Researcher: The target is a bacterial winged helix-turn-helix domain-containing protein: MHMKTGEMAGEIWQALSSKGPLTLSTLMNETEEDYTVLLMGLGWLLREDKIKVEKKGKAWSISLK

The starting antibody Fv, with heavy (HC) and light (LC) chains each numbered sequentially, is: VH: QVQLVQSGAEVKKPGSSVKVSCKASGGTSGLSYDSWVRQAPGQGLEWMGWIMIDFNVANYAQKFQGRVIITADESSNTAYMELNSLKSEDTAVYYCAKIIRTFFFSGGKLNSNIRSIWGQGTMVTVSS VL: DIVLTQTPLSLPVSLGDQASISCRSSQSVVDSFGNTQLHWYLQKPGQSPKLLIYKVSNRASGVPDRFSGSGSGTDFTLKISRVEAEDLGVYFCSQTDKKFRETFGAGTKLELK

The two are predicted to dock like this:
């Protein structure tokens, strides 16, 4: 797994831990990193069963498990 | 395999709005988003924004922020670009383009192939 | 904002000539994975743009091998080894940034002398 992907996964986890659930749109709007890195970081957390992703209306909500 | 078909040409008055549709046929694999690009007569290409239909996330060029709205209907695989407060300078051909990135590992590094499929363009003429 | 500067803006040729088109970026176009997001399009008269070359040197599907791309840093070149009539039109370089935002060069018109 690419080192930047693991670092991004950690950053996403920390944001969810401190702020609670976030939308994909919020994560994409607020990130300073490449969108590819962000999406890979989310995939890393999903693969490790650390987050859940739910569609609420038109938004994709991401929260810690 | 993927084709994009846009709505027909439009003639608009200054101050009005236009909404151009872009329907995709066929499926894609990989990360895709629909980009909107315009071209005024005799001029170059100007990026306006994109949408990721699957995630309902859009991004806009700063020049068009506040005037353009890009939306999608996921069930019909159709993207829409609406440009408000039209001026004569908005006379252009409006293109949608589907950008498809297919990721793979090669030599331990993340790599990608890129495909770019363009609609036929929609002429929008703004005149009084 | 990243600015792409193409030269020349007009390139008159005879069929069979070699053609060379330059694109210079105002800053790096390398993404977080080391991929250089510099691309080339051809727009033939009356048609939509078509992707020719992606990530500096990769030919898109169906593009003849007389087209080649090269470059490093901020300086990039598209070459056509032997110009054919079907190659006439306007060539644009483009870049995609880390949020998938796109910038185009002003274009280079390849036309007969």
């Amino acid at each position: 797994m690419h080192m930047k992907t693991g670092e991004m996964a950690g950053e996403i986890w920390q944001a969810l831990s401190s702020k609670g659930p976030l939308t994909l749109s919020t994560l994409m709007n607020e990130t300073e990193e490449d969108y590819t890195v962000l999406l890979m970081g989310l995939g890393w957390l999903l693969r490790e069963d650390k987050i859940k992703v739910e569609k609420k209306g038109k938004a994709w909500s991401i929260s810690l498990k | 395999q993927v084709q994009l078909v846009q709505s027909g040409a439009e003639v608009k008055k200054p101050g009005s709005s236009v909404k151009v549709s872009c329907k995709a046929s066929g499926g894609t694999s990989g990360l895709s988003y629909d980009s909107w690009v315009r071209q005024a007569p005799g001029q170059g290409l100007e990026w306006m924004g994109w949408i990721m239909i699957d995630f309902n996330v859009a991004n806009y060029a700063q020049k068009f922020q506040g005037r353009v709205i890009i939306t999608a209907d996921e069930s019909s695989n159709t993207a829409y670009m609406e440009l408000n407060s039209l001026k004569s300078e908005d006379t252009a051909v409006y293109y949608c383009a589907k950008i498809i990135r297919t990721f793979f590992f090669s030599g331990g590094k993340l790599n990608s192939n890129i495909r770019s499929i363009w609609g036929q363009g929609t002429m929008v003429t703004v005149s009084s | 904002d990243i600015v792409l500067t193409q030269t020349p803006l007009s390139l008159p040729v005879s069929l069979g000539d070699q053609a060379s088109i330059s694109c210079r970026s105002s800053q790096s176009v390398v993404d977080s994975f080391g991929n250089t997001q510099l691309h080339w399009y051809l727009q033939k008269p009356g048609q939509s743009p078509k992707l020719l070359i992606y990530k500096v040197s990769n030919r898109a599907s169906g593009v003849p091998d007389r087209f080649s791309g090269s470059g490093s840093g901020t300086d990039f070149t598209l070459k056509i080894s032997r110009v054919e009539a079907e190659d006439l039109g306007v060539y644009f370089c483009s870049q995609t940034d880390k949020k998938f935002r796109e910038t185009f060069g002003a274009g280079t018109k390849l036309e007969l002398k």

Modeller: Every structure and every effect on binding here is a computational prediction, not a measurement.

Researcher: Do HC K109D, HC L110I and LC F100Y together weaken binding?

Modeller: No, they are predicted to strengthen it, and this design becomes the parent sequence. In CDR-L3, LC Y100 still lies against target Y35, and its added hydroxyl allows a hydrogen bond to target T36. In CDR-H3, HC D109 reaches target M1, where lysine had no steady contact, and HC I110 touches M1 while keeping target M40. HC F103 also gains M40. No single change can take the credit.

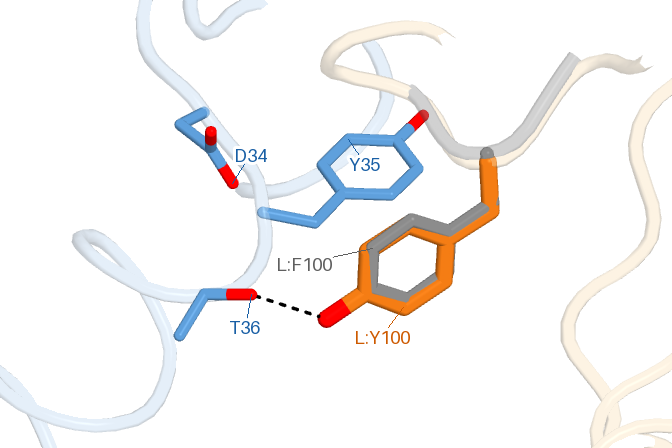
LC F100Y beside target D34, Y35 and T36, with the old side chain gray, the new one orange and target residues blue. Each close-up shows one of several predicted models, with close polar atoms joined by dashes; the text follows the consensus of the predictions, so the two can differ.

Researcher: Is combining HC W50I, N56Y and F103L favourable for binding?

Modeller: No, the prediction is unfavourable. In CDR-H2, HC I50 loses the tryptophan's contact with target Y35, while HC L103 keeps target T36 but loses M40. HC Y56 sits more firmly against target K58, but this and a few gains elsewhere apparently cannot offset shrinking two aromatic side chains.

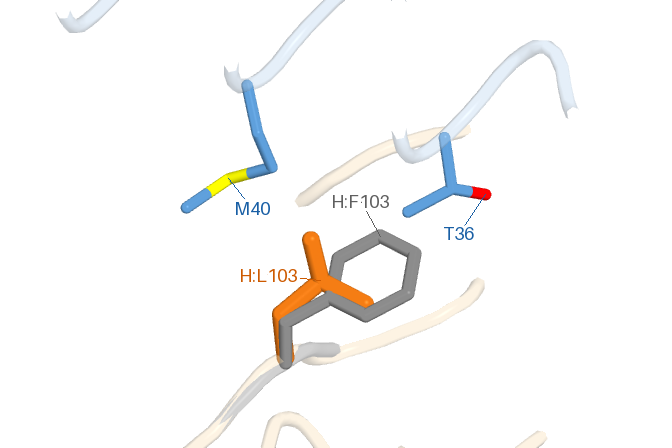
HC F103L with target T36 and M40.

Researcher: Does HC I110R reduce affinity?

Modeller: Yes, predicted affinity decreases. Isoleucine rests against target M1 and M40, whereas arginine finds no stable partner. A charged side chain probably suits those greasy methionines poorly.

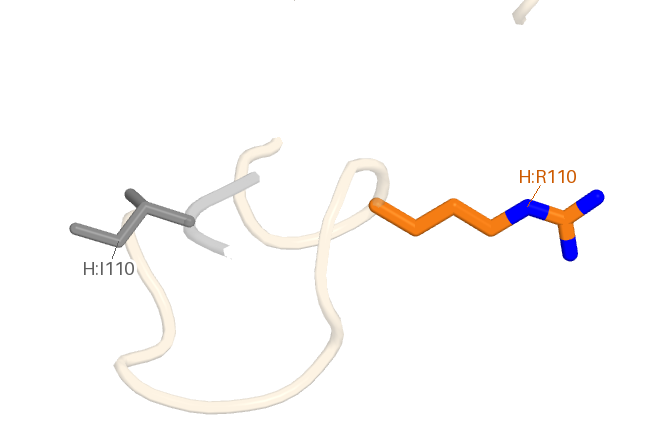
HC I110R, with the old binder laid onto the new pose and no target residue close enough to draw.

Researcher: Would swapping the parent sequence for the LC F33Y variant improve our hit?

Modeller: Yes, it is a predicted improvement, and becomes the new parent sequence. This CDR-L1 ring still covers target T36, V37 and M40, and trades contact with target M1 for a hydrogen bond to target T5. The hydroxyl likely adds a polar anchor while preserving most of the nonpolar fit.

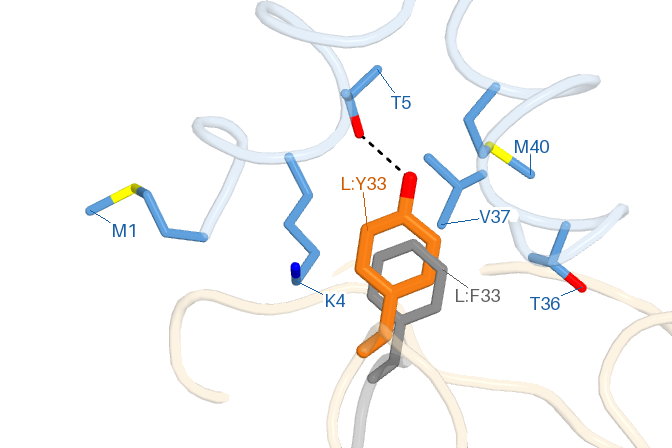
LC F33Y with target T5, T36, V37 and M40.

Researcher: Does LC Y33W make this a better binder?

Modeller: No, a worse one in the model. Tryptophan hydrogen-bonds to target T36 and keeps V37, but gives up T5 and M40. Despite some gains nearby, HC L31, F55 and F103 lose target L39, W60 and M40 respectively, suggesting that the bulkier ring shifts the interface.

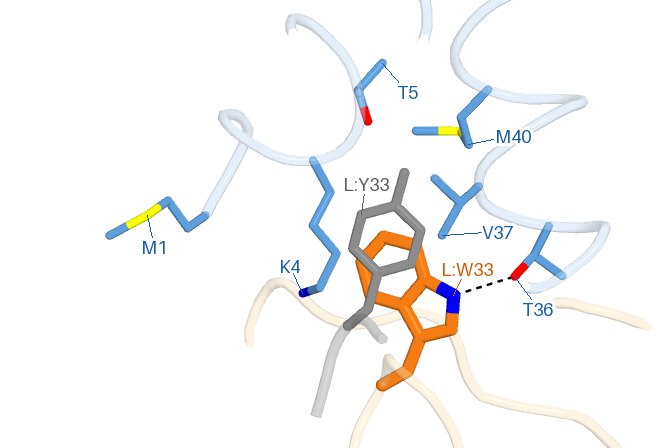
LC Y33W with target T5, T36, V37 and M40.

Researcher: Do HC W50F, HC N56L and LC Y33L weaken binding?

Modeller: Yes, they are predicted to. HC F50 retains target Y35, and HC L56 only grazes target K58, as asparagine did. LC L33 keeps the tyrosine's packing partners but cannot hydrogen-bond to target T5, and LC S32 loses its backbone bond to target D34. Those lost bonds are plausible causes, though the changes are not separated.

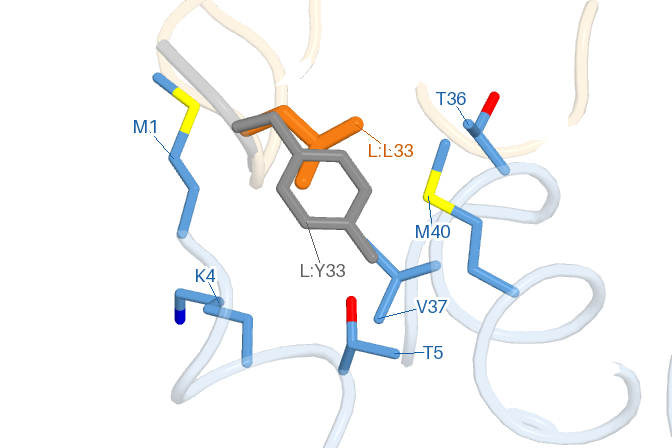
LC Y33L with target T5, T36, V37 and M40.

Researcher: Are HC F55V, HC F103R and LC K98L favourable together?

Modeller: No, they are predicted to be strongly unfavourable. In CDR-H2, HC V55 keeps target L24 but loses W60, and neighbouring HC D54 loses its backbone bond to W60. HC R103 replaces packing on target T36 and M40 with a hydrogen bond to T36. In CDR-L3, LC L98 stays against target D34 but loses the backbone-to-backbone bond with target Y35. Three loops give up contacts at once, which may explain the size of the drop.

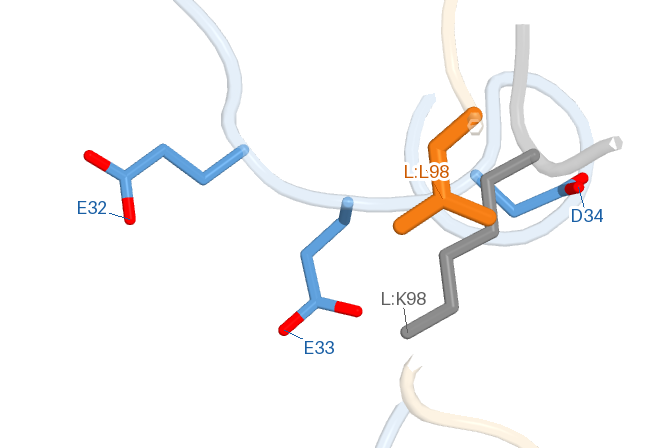
LC K98L with target E32, E33 and D34.

Researcher: Does LC Y100D reduce affinity?

Modeller: Yes, affinity is expected to fall. Aspartate touches and hydrogen-bonds to target Y35, but the bond to target T36 goes. Other contacts rearrange, with HC W50 losing Y35 and HC F55 losing target W60. The ring may help hold this region in place, and an acid may be unwelcome near target D34.

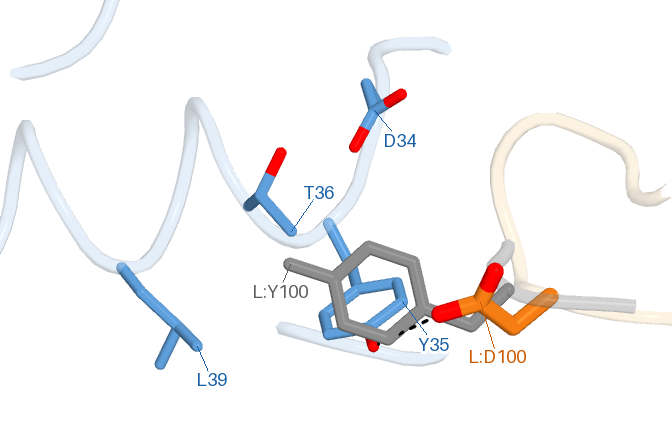
LC Y100D with target D34, Y35, T36 and L39.

Researcher: Would moving to LC S32H improve our hit?

Modeller: No, it is a predicted setback. Histidine keeps target K4 and the backbone bond to target D34, and adds target V37. However, it loses the serine's hydrogen bond to target E33 and its packing against D34. The small hydroxyl seems to fit this acidic loop better.

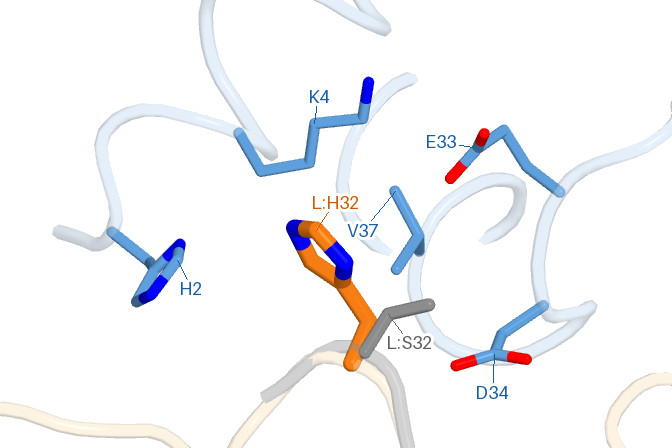
LC S32H with target K4, E33, D34 and V37.

Researcher: Does HC D109G make a better binder?

Modeller: No, it is no different in the prediction, so the parent sequence stays. Aspartate only brushes target M1 in the current parent, and glycine does the same, so the side chain appears to contribute little.

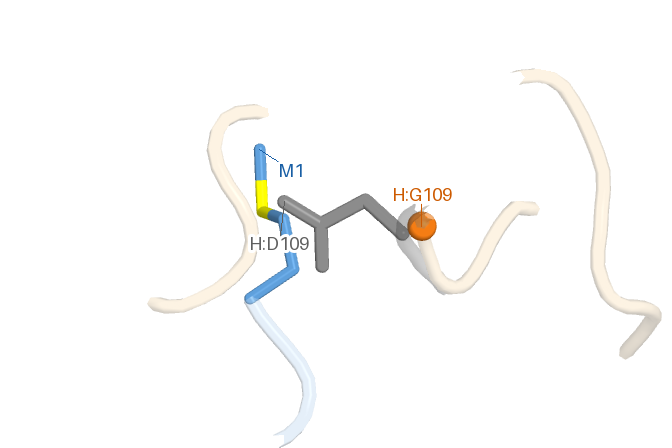
HC D109G with target M1.

Researcher: Does HC G108S weaken binding?

Modeller: No, predicted binding looks unaffected, and the parent sequence is kept. In CDR-H3, the glycine's backbone hydrogen bond to the backbone of target M1 gives way to a slight touch on target H2. That bond at the target's very tip seems dispensable.

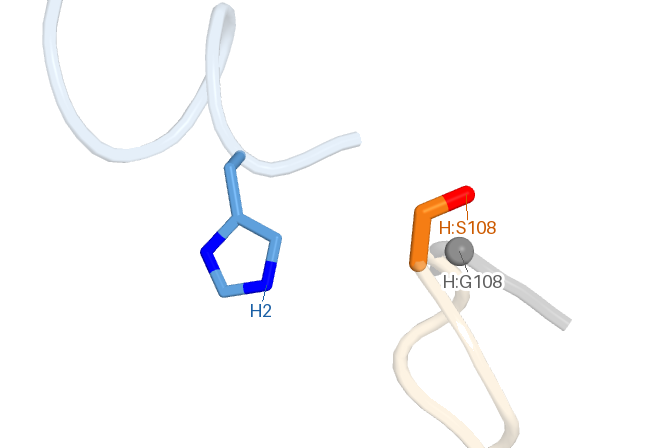
HC G108S with target H2.

Researcher: Is HC G108S favourable when joined by HC D109L and LC Y33V?

Modeller: No, the set is unfavourable in the model. HC S108 and L109 only skim the target's N-terminus. LC V33 loses target T5 and M40 and scarcely reaches T36 and V37. With HC G108S neutral alone, the missing ring is the likeliest cause, though this design does not isolate it.

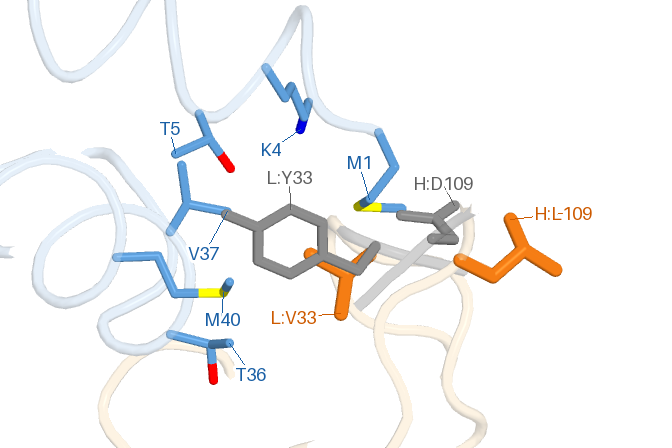
LC Y33V and HC D109L with target M1, T5, T36, V37 and M40.

Researcher: Does HC G108F reduce affinity?

Modeller: No, computed affinity seems steady, and the parent sequence remains. Like serine, phenylalanine loses the backbone bond to target M1 and just grazes target H2. Even a large ring finds little to hold here.

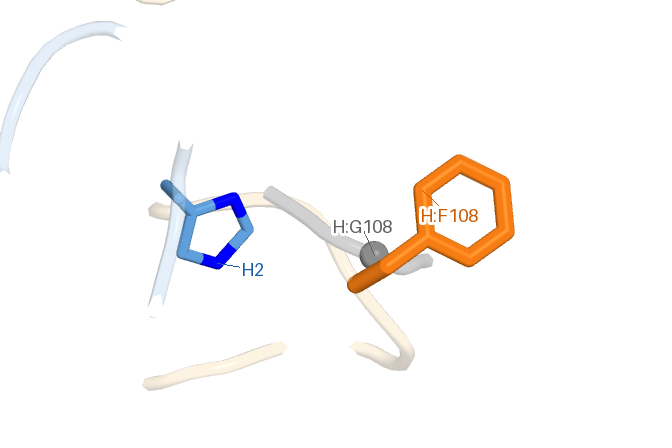
HC G108F with target H2.

Researcher: Would LC Y33V alone improve our hit?

Modeller: No, the model shows a setback. Of the tyrosine's contacts with target T5, T36, V37 and M40, only a faint one with V37 survives, and HC F105 replaces HC F103 on M40. Valine looks too short to span the site, and this change is enough by itself to lower predicted binding.

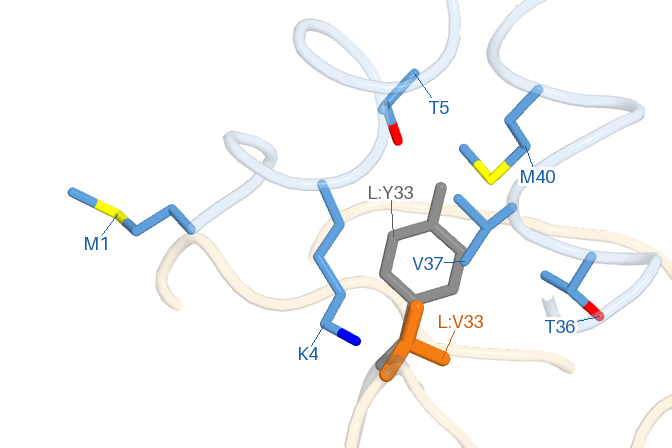
LC Y33V with target T5, T36, V37 and M40.

Researcher: Do HC N59S, LC S32R and LC Y33F make a better binder?

Modeller: No, a worse one is predicted. HC S59 loses a marginal CDR-H2 contact with target Y35. LC R32 forms a salt bridge with target E33, but its backbone bonds to target K4 instead of D34. LC F33 keeps the packing and drops the bond to target T5. That reverses an earlier gain, and the salt bridge does not rescue the combination.

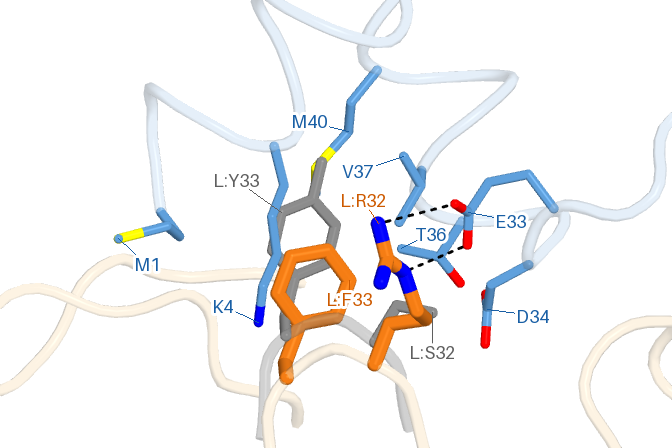
LC S32R and Y33F with target K4, E33, D34, T36, V37 and M40.

Researcher: Does HC F103P weaken binding?

Modeller: Yes, according to the prediction. Phenylalanine spans target T36 and M40, while proline holds only M40, although LC Y100 gains a bond to the backbone of T36. Proline offers less surface and may also constrain CDR-H3.

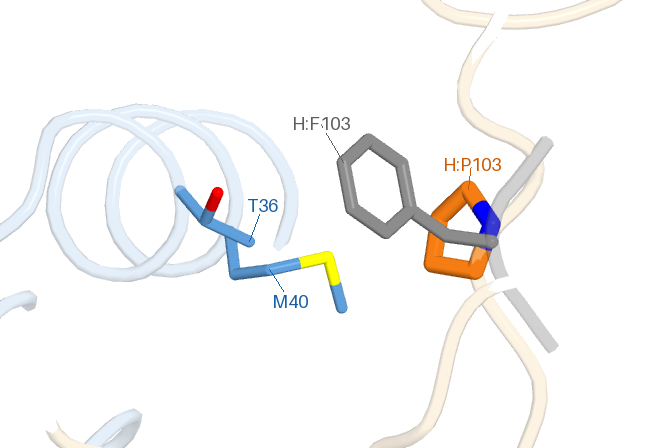
HC F103P with target T36 and M40.

Researcher: Is LC Y33R a favourable change?

Modeller: No, it is strongly unfavourable in the model. Arginine lies along target M1, T36 and V37 but loses T5 and M40, and LC S32 stops packing against target D34. Placing a positive charge on a largely nonpolar patch near target K4 may explain the large penalty.

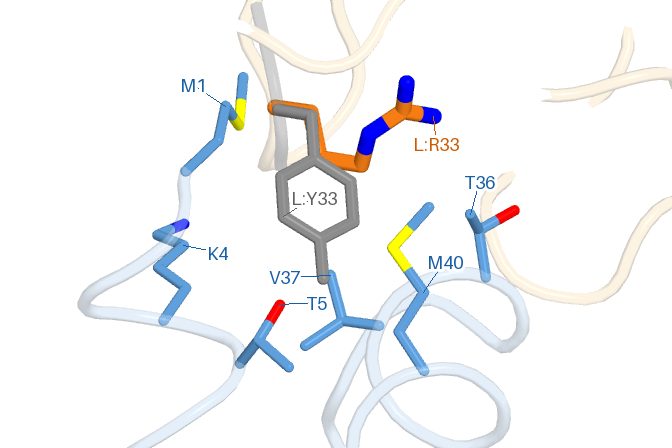
LC Y33R with target M1, K4, T5, T36, V37 and M40.

Researcher: Which design is best overall?

Modeller: The one carrying HC K109D, HC L110I, LC F100Y and LC F33Y. It is predicted to bind far better than the start, with moderate confidence in the modelled interface. Its sequence is: VH: QVQLVQSGAEVKKPGSSVKVSCKASGGTSGLSYDSWVRQAPGQGLEWMGWIMIDFNVANYAQKFQGRVIITADESSNTAYMELNSLKSEDTAVYYCAKIIRTFFFSGGDINSNIRSIWGQGTMVTVSS VL: DIVLTQTPLSLPVSLGDQASISCRSSQSVVDSYGNTQLHWYLQKPGQSPKLLIYKVSNRASGVPDRFSGSGSGTDFTLKISRVEAEDLGVYFCSQTDKKYRETFGAGTKLELK

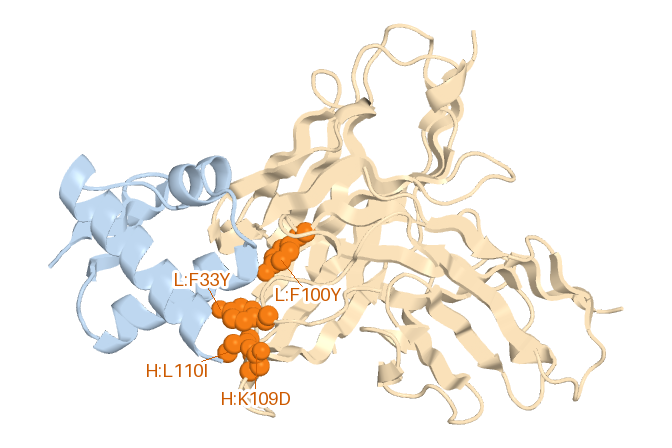
The final complex, with the target pale blue, the binder pale orange and side chains that differ from the start as orange spheres.

Researcher: What does this target want from a binder?

Modeller: The predictions favor aromatic side chains along the target helix bearing Y35, T36, V37 and M40. The clearest preference is tyrosine at LC 33, which covers that helix and bonds to target T5. Tyrosine at LC 100 and phenylalanine at HC 103 also suit it. HC W50 on target Y35, HC F55 on target L24 and W60, and the LC K98 backbone bond to Y35 look worth keeping, though those residues changed only in combinations.

The predictions also favor a small serine at LC 32 beside target E33 and D34, and isoleucine over arginine at HC 110, while HC 108 and 109 appear tolerant. They argue against shrinking the interface rings, enlarging LC 33 to tryptophan, or putting charges against the nonpolar patch around target V37 and M40.